Designing a minibinder against GrlR

A tryptophan on a loop, at the edge of a glycine-rich sheet, marks the binding site on GrlR, a negative regulator of type III secretion from Xanthomonas euvesicatoria. Our 83-residue minibinder lays its own strands across that sheet. Every structure and binding effect here is computed, and none is measured.

Target sequence: MNGIYSVDFIVSDVSDWGDGIITIYNGLFSGGDRAYTYHGRLSDEGGELKGKVIVRKWSAVTTSVHPGLDNYELDVSGTIVDGQLNFRGAVAGMPDLEIVGHLRTEILI

Starting binder: HNYLFIPSPYKYDDEEAYFVNVIDLDDEEQKAETFIYDYNEDEYVFVSSEGEVEYEEDLEDEEVLELLEIVEELIEEALEEEQ

The predicted pose of the binder on its target:
Amino acid sequence: MNGIYSVDFIVSDVSDWGDGIITIYNGLFSGGDRAYTYHGRLSDEGGELKGKVIVRKWSAVTTSVHPGLDNYELDVSGTIVDGQLNFRGAVAGMPDLEIVGHLRTEILI
Amino acid sequence: HNYLFIPSPYKYDDEEAYFVNVIDLDDEEQKAETFIYDYNEDEYVFVSSEGEVEYEEDLEDEEVLELLEIVEELIEEALEEEQ
């Protein structure tokens, strides 16, 4: 669904959480937080979203959330229930590192 | 080309970044690019759809520079409304 969403998430390996803002437009996924951007494409198959997201550190002055992990790819899956999206992302090449969170609608487009 | 500009300001009291996502509606490979105003460094950052980060002083692509001018106007207007 096209819109602007707030996101909150927990990163399993570092006992940390984050929050950011994301735009979804016709399957394009774009946004970021205070340190990283997210870019990718998601497909919606009956309320199930799947796809790949590139994560890239944009801030030169903030500390990395994950040591040595400033540019990586997530395999994301999630479900939409009553306008809320719960998602899970696995970091490519680091199978024990998982990101879990949800999106909350701010503005529908 | 027709472009869609989607501003996505941070919603917390201590604003650190202002995001503008840009989509070229006429491009066959629909993709989103991001411009970021970094409040702390007072500078703009461009991130391509493939995650390539370029800071304002290093931008050379003329099309990107034209989009940045529009983004700068959008963000300046938004900052005035917050004052």
């Amino acid at each position: 669904m096209n819109g602007i969403y707030s996101v909150d998430f927990i990163v399993s390996d570092v006992s940390d959480w984050g929050d950011g803002i994301i735009t979804i437009y016709n399957g394009l996924f774009s946004g970021g937080d205070r340190a990283y951007t997210y870019h990718g494409r998601l497909s919606d198959e009956g309320g199930e979203l799947k796809g790949k997201v590139i994560v890239r550190k944009w801030s030169a002055v903030t500390t990395s959330v994950h040591p040595g992990l400033d540019n990586y790819e997530l395999d994301v899956s999630g479900t939409i229930v009553d306008g809320q999206l719960n998602f899970r992302g696995a970091v490519a090449g680091m199978p024990d590192l998982e990101i879990v969170g949800h999106l909350r609608t701010e503005i529908l487009i | 080309h027709n472009y869609l500009f989607i501003p996505s300001p941070y919603k917390y009291d201590d604003e650190e970044a202002y995001f503008v996502n840009v989509i070229d509606l006429d491009d066959e490979e629909q993709k989103a690019e991001t411009f970021i105003y970094d409040y702390n460094e007072d500078e703009y950052v461009f991130v391509s759809s493939e995650g390539e980060v370029e800071y304002e002083e290093d931008l050379e692509d003329e099309e990107v520079l034209e989009l940045l001018e529009i983004v700068e106007e959008l963000i300046e207007e938004a900052l005035e409304e917050e004052q």

That tryptophan is target W58. Each design is compared with the parent sequence, the best binder so far. Residues belong to the binder unless identified as the target's.

1. Suppose Y3->I/A17->I/K31->E were present: would this be a poorer binder? Prediction: No, about as good as before. On strand 2, I17 keeps alanine's contact with target W58 and also reaches target R34, but E16 loses its salt bridge to that arginine, so the effects may cancel. Positions 3 and 31 contribute little contact. The parent sequence stays.

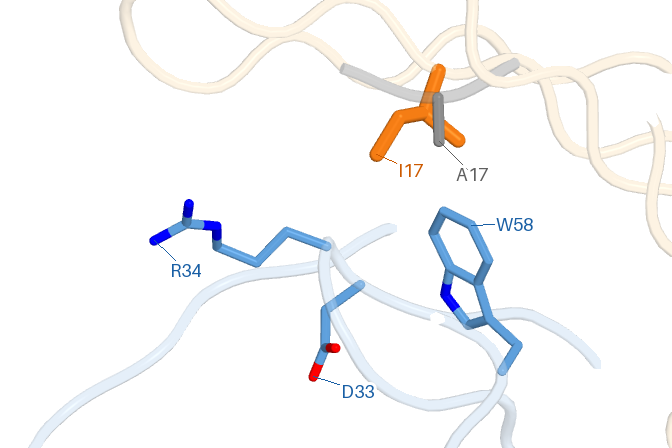
A17->I near target D33, R34 and W58, with the old side chain gray, the new one orange and target residues blue. Each close-up shows one of several predicted models, with close polar atoms joined by dashes; the text goes by what most predictions agree on, which may be fewer bonds.

2. Had the binder carried Q30->P/E33->D, would it hold the target more firmly? Prediction: Yes, more firmly. Loop position 30 keeps its backbone hydrogen bond to target R41, and position 33 still only grazes target H39. Elsewhere, Y10 settles against target D19, G20 and I21, while E16 and L25 lose contacts. Proline may steady the loop, although neither change is tested alone. Both carry forward.

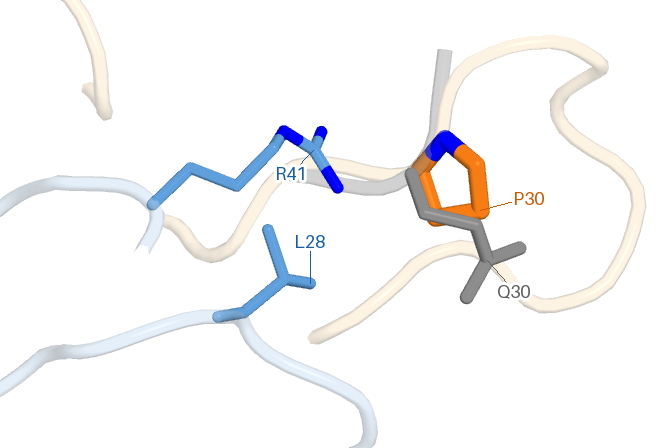
Q30->P beside target L28 and R41.

3. Is P7->V/Y12->K/E43->Q likely to harm binding? Prediction: Yes, likely harmful. On strand 1, K12 adds a salt bridge to target D19, while positions 7 and 43 remain marginal. However, I6 loses target Y25 and I109, and F19 loses target I21. The lost hydrophobic contact may outweigh the new charge pair, and the changes are dropped.

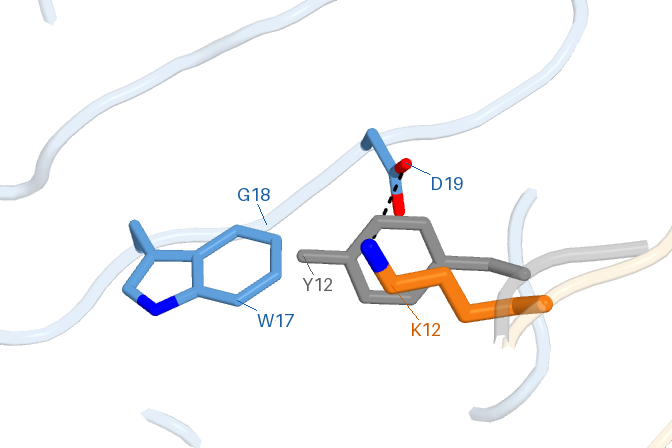
Y12->K beside target W17, G18 and D19.

4. Does A17->I/N21->T/I36->V gain or lose affinity? Prediction: It likely gains. I17 spans target R34 and W58, and V36 on strand 3 still meets that tryptophan. On strand 2, T21 keeps a hydrogen bond to target S30 and rests against target T23, to which asparagine also hydrogen-bonds. Positions 17 and 21 become beta-branched, which suits strands and may improve the fit. All three changes join the parent sequence.

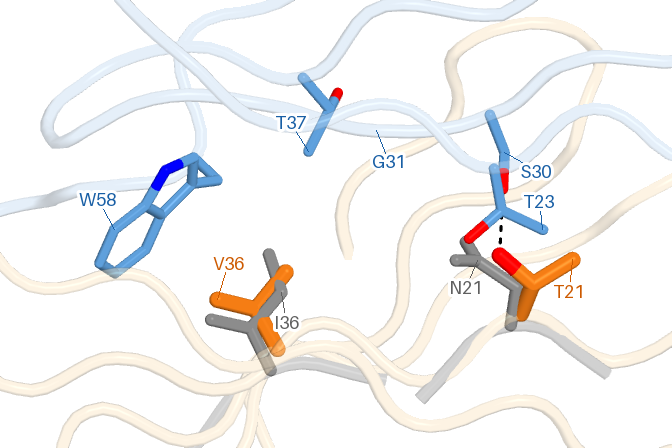
N21->T and I36->V among target T23, S30, G31, T37 and W58.

5. What is the verdict on L4->V/P7->K/E15->D: tighter, looser or the same? Prediction: The same. V4 meets target Y25 as leucine does, K7 only brushes target I4, and D15 preserves glutamate's salt bridge to target R34. The interface chemistry hardly moves, and the parent sequence stands.

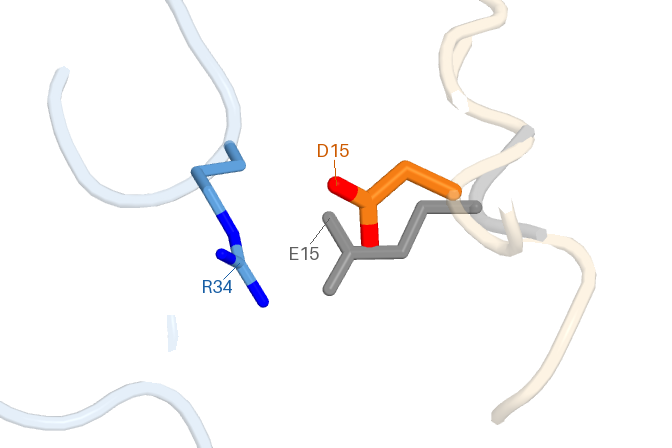
E15->D beside target R34.

6. How does T21->I/K31->R/A32->M compare with the parent sequence? Prediction: It probably does far worse. Isoleucine at 21 touches target T23 and S30 but has no hydroxyl to bond with the serine. In the loop, R31 stays peripheral, while M32 presses against target T23, L28, F29 and S30, where alanine makes only light contact. Crowding and the lost hydrogen bond are both plausible causes. Nothing is kept.

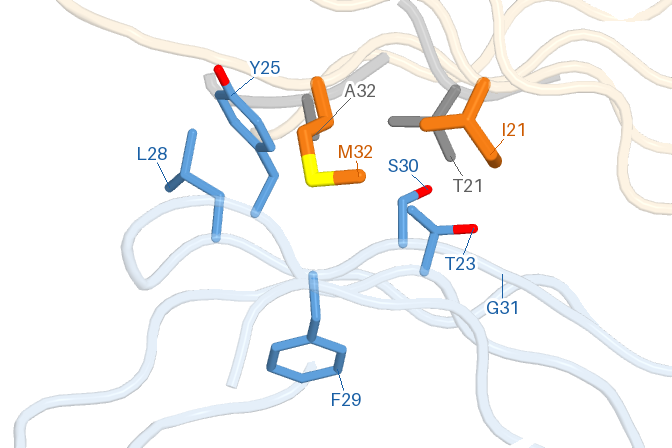
A32->M and T21->I among target T23, Y25, L28, F29 and S30.

7. Suppose E15->T/F19->L/V47->A were present: would binding be poorer? Prediction: Yes, poorer. T15 gives up the salt bridge to target R34. On strand 2, L19 still covers target G31 and G32 but loses target I21 and D33, perhaps because a flat ring covers a glycine-rich surface better. On strand 4, A47 trades side-chain contact with target H39 for a backbone hydrogen bond. Any of these could matter, and all are dropped.

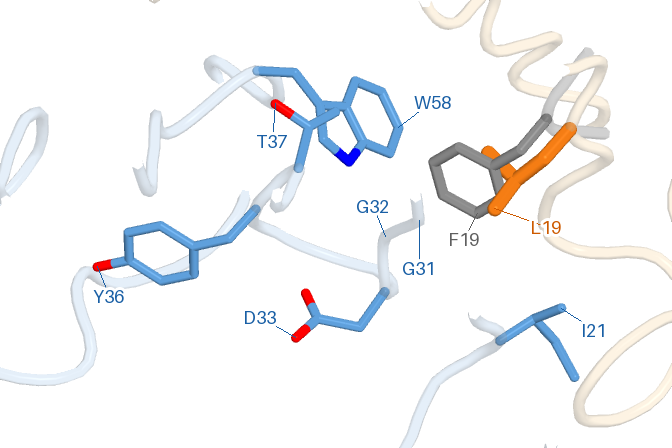
F19->L with target I21, G31, G32, D33 and their neighbors.

8. With H1->S/Y12->K/S49->A, would the binder hold on more firmly? Prediction: Yes, more firmly. In this parent sequence Y12 leans on target W17 and R34, whereas K12 forms a salt bridge with target D19. Position 1 makes no lasting contact, and 49 only skims target H39 and I54. The charge pair is a tempting explanation, but design 3 has it too and fares worse, so the accompanying changes or the background seem to matter. All three changes carry forward.

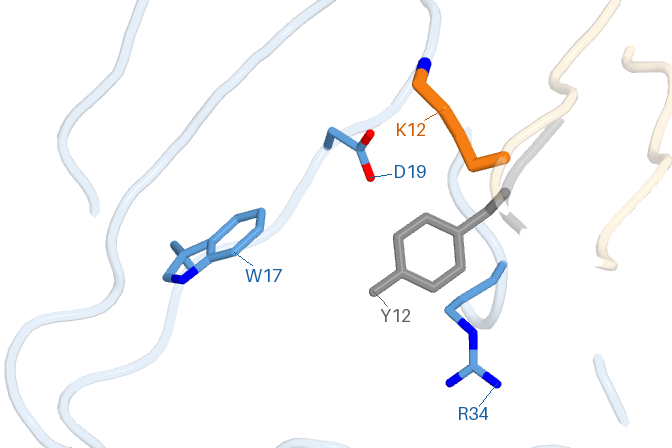
Y12->K with target W17, D19 and R34.

9. Is S8->W/K12->H likely to be harmful? Prediction: Yes, likely very harmful. On strand 1, W8 still meets target I4 and I21 but loses serine's hydrogen bond to target T23. F19 also loses target I21 and G31, which suggests that the bulky ring disturbs the meeting of the sheets. H12 offers target D19 a hydrogen bond in place of the salt bridge. Neither change is kept.

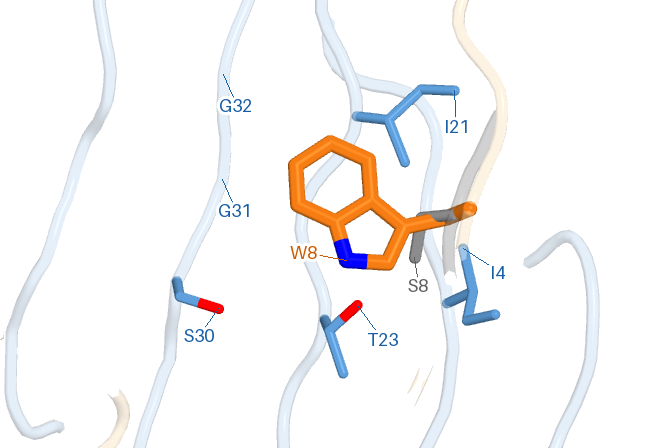
S8->W among target I4, I21, T23 and S30.

10. Would S8->L/E41->D/A49->I gain or lose affinity? Prediction: It likely loses a great deal. L8 touches target I4, I21, I22 and T23 without serine's hydrogen bond. The shorter D41 no longer reaches target V61, while I49 makes fuller contact with target H39 and I54. Two large predicted losses now involve replacing S8, suggesting that a small polar residue suits this spot. The parent sequence stays.

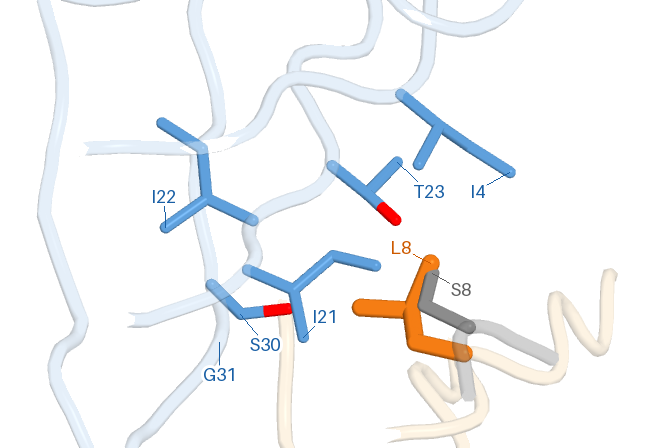
S8->L among target I4, I21, I22 and T23.

11. Is binding tighter, looser or the same with K12->D/I17->W/P30->D? Prediction: Much looser. D12 puts a negative charge near target D19, where lysine forms a salt bridge. W17 keeps the same partners, target R34 and W58, with far more bulk, and S8 loses its hydrogen bond to target T23. Repulsion or crowding may overwhelm the salt bridge that D30 gains with target R41. The changes are dropped.

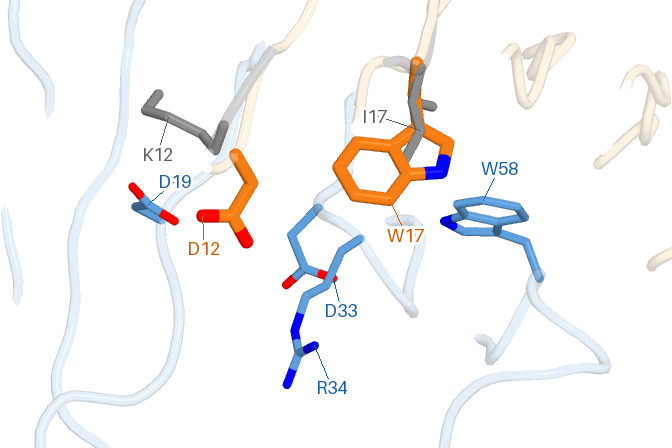
I17->W and K12->D with target D19, D33, R34 and W58.

12. How does E15->A/K31->R/V53->L fare against the parent sequence? Prediction: It probably matches it. A15 loses the salt bridge to target R34, which therefore looks dispensable, and R31 remains at the fringe. On strand 5, L53 keeps target R56 and gains target W58 as V45 loses that ring, possibly an even exchange. The parent sequence stands.

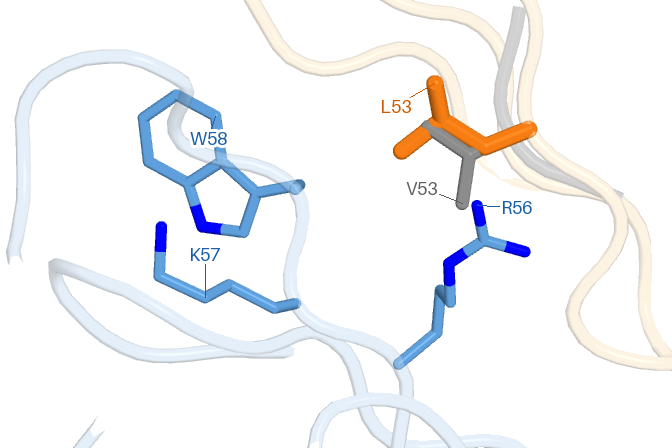
V53->L beside target R56, K57 and W58.

13. Suppose the binder had F19->N/V45->Y: would it bind more poorly? Prediction: Yes, far more poorly. In the parent sequence, F19 covers target I21, G31, G32, D33 and T37, and V45 lies against target W58. The variant cannot be placed reliably on the target, so its contacts are unknown. Removing the central ring or crowding the tryptophan could each be responsible. Neither change survives.

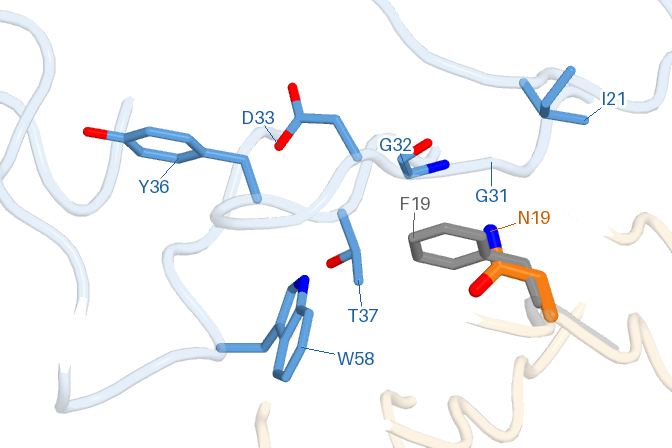
F19->N with target I21, G31, G32, D33 and T37.

14. Had E15->D/D38->E/V47->E been made, would the grip be firmer? Prediction: No, much less firm. E47 leaves valine's place against target T37 and H39 to form a salt bridge with target R56, and T34 loses its hydrogen bond to target H39. E38 stays against target W58, while D15 here loses target R34. Since other designs tolerate changes at 15, the charge at 47 is a likelier suspect. Nothing carries forward.

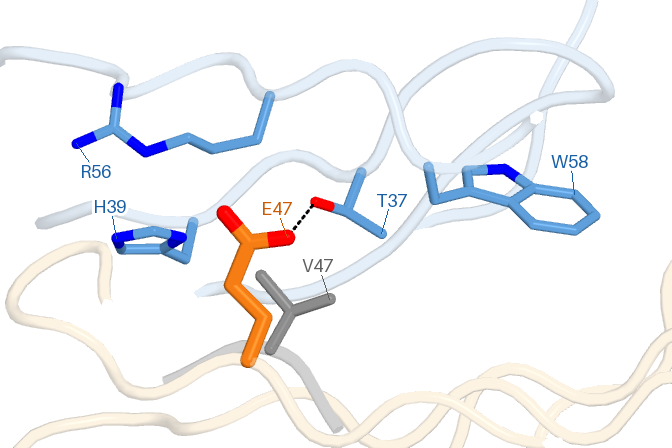
V47->E among target T37, H39, R56 and W58.

15. Is L4->F/K31->F/E50->N likely to hurt binding? Prediction: No, likely neutral. F4 takes over leucine's contact with target Y25, and loop positions 31 and 50 hardly reach the target before or after. The added rings seem to offer no advantage, and the parent sequence stays.

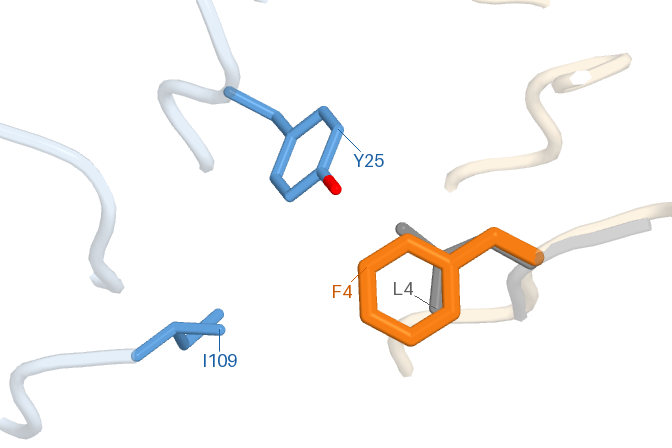
L4->F beside target Y25 and I109.

16. Should we expect P30->Q/V47->E/E50->G to gain or lose affinity? Prediction: A large loss is likely. Q30 loses the backbone hydrogen bond to target R41, and E47 touches target T37 and W58 but again leaves target H39. G50 stays peripheral. Glutamate once more looks ill suited to position 47, although removing a proline and adding a glycine may also loosen the loops. The changes are dropped.

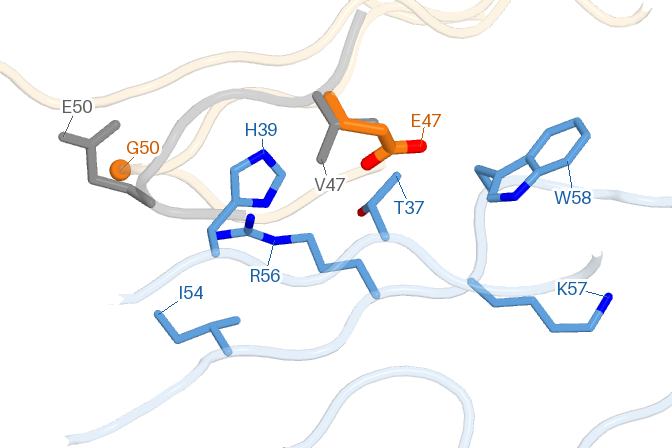
V47->E and E50->G with target T37, H39, I54, R56 and W58.

17. What is your verdict on L4->N/K12->N/E15->D: tighter, looser or the same? Prediction: The same. N4 replaces a hydrophobic contact with a hydrogen bond to target Y25, and D15 keeps the salt bridge to target R34. N12 loses target D19 altogether, so lysine's salt bridge appears either inessential or compensated here. The parent sequence stands.

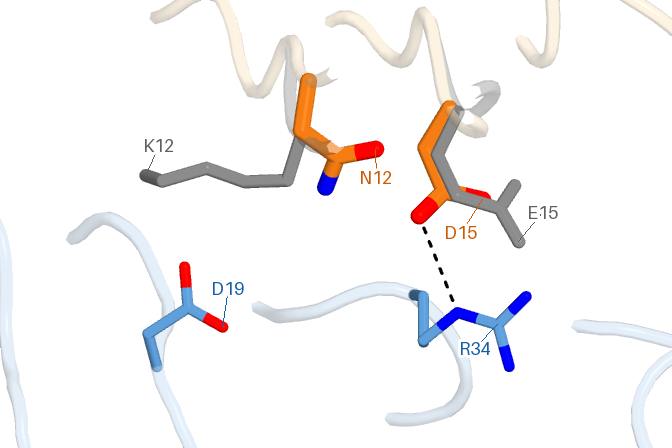
E15->D and K12->N with target D19 and R34.

18. How does I6->N/G51->Q/Y55->M measure up to the parent sequence? Prediction: It probably underperforms. On strand 1, N6 hydrogen-bonds to target T23 but gives up target I4, Y25 and I109. On strand 5, Q51 keeps the backbone hydrogen bond to target R56, while M55 loses both tyrosine's bond to the backbone of target W58 and its contact with target A60. The losses at either 6 or 55 could explain the result, and nothing is kept.

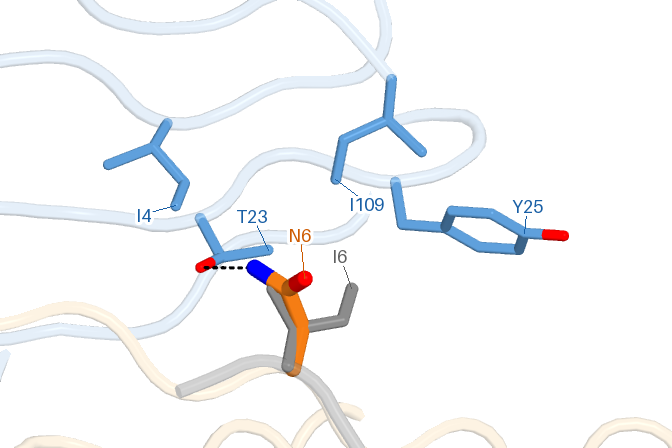
I6->N among target I4, T23, Y25 and I109.

The best overall is design 8, which accumulates H1->S/Y12->K/A17->I/N21->T/Q30->P/E33->D/I36->V/S49->A. It is predicted to bind far better than the starting binder, with a confidently modelled interface.

Final binder: SNYLFIPSPYKKDDEEIYFVTVIDLDDEEPKADTFVYDYNEDEYVFVSAEGEVEYEEDLEDEEVLELLEIVEELIEEALEEEQ

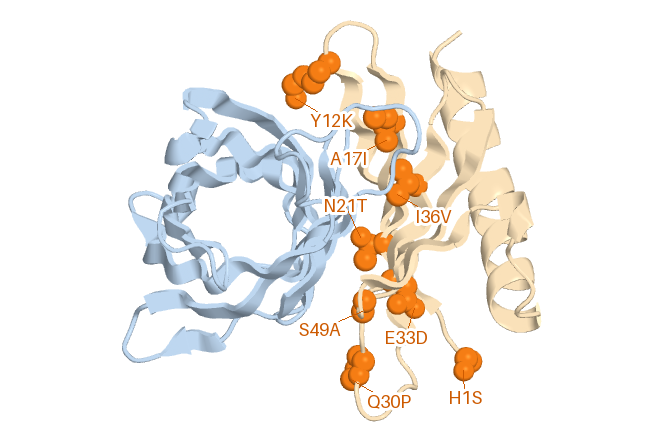
The final complex, with the target pale blue, the binder pale orange and side chains that differ from the start as orange spheres.

So what does this target want? Because the changes come in groups, lessons about single positions are inferences. At the center, the predictions favor an aromatic F19 over target G31 and G32, with small hydroxyl-bearing S8 and T21 bonding to target T23 and S30. Around them they favor modest hydrophobic side chains: I6 against target I4, Y25 and I109, V47 against target T37 and H39, and I17, V36 and V45 around target W58, whose backbone bonds to Y55. The favored loop has P30 beside target R41 and a small residue at 32.

The rim looks more forgiving, with positions 4, 15 and 31 accepting varied side chains and position 12 accepting lysine or asparagine. The predictions argue against bulk at 8 or 32, loss of the ring at 19 or the hydroxyl at 21, glutamate at 47, and an acid facing target D19. They favor preserving the close fit between the sheets over adding salt bridges at its expense.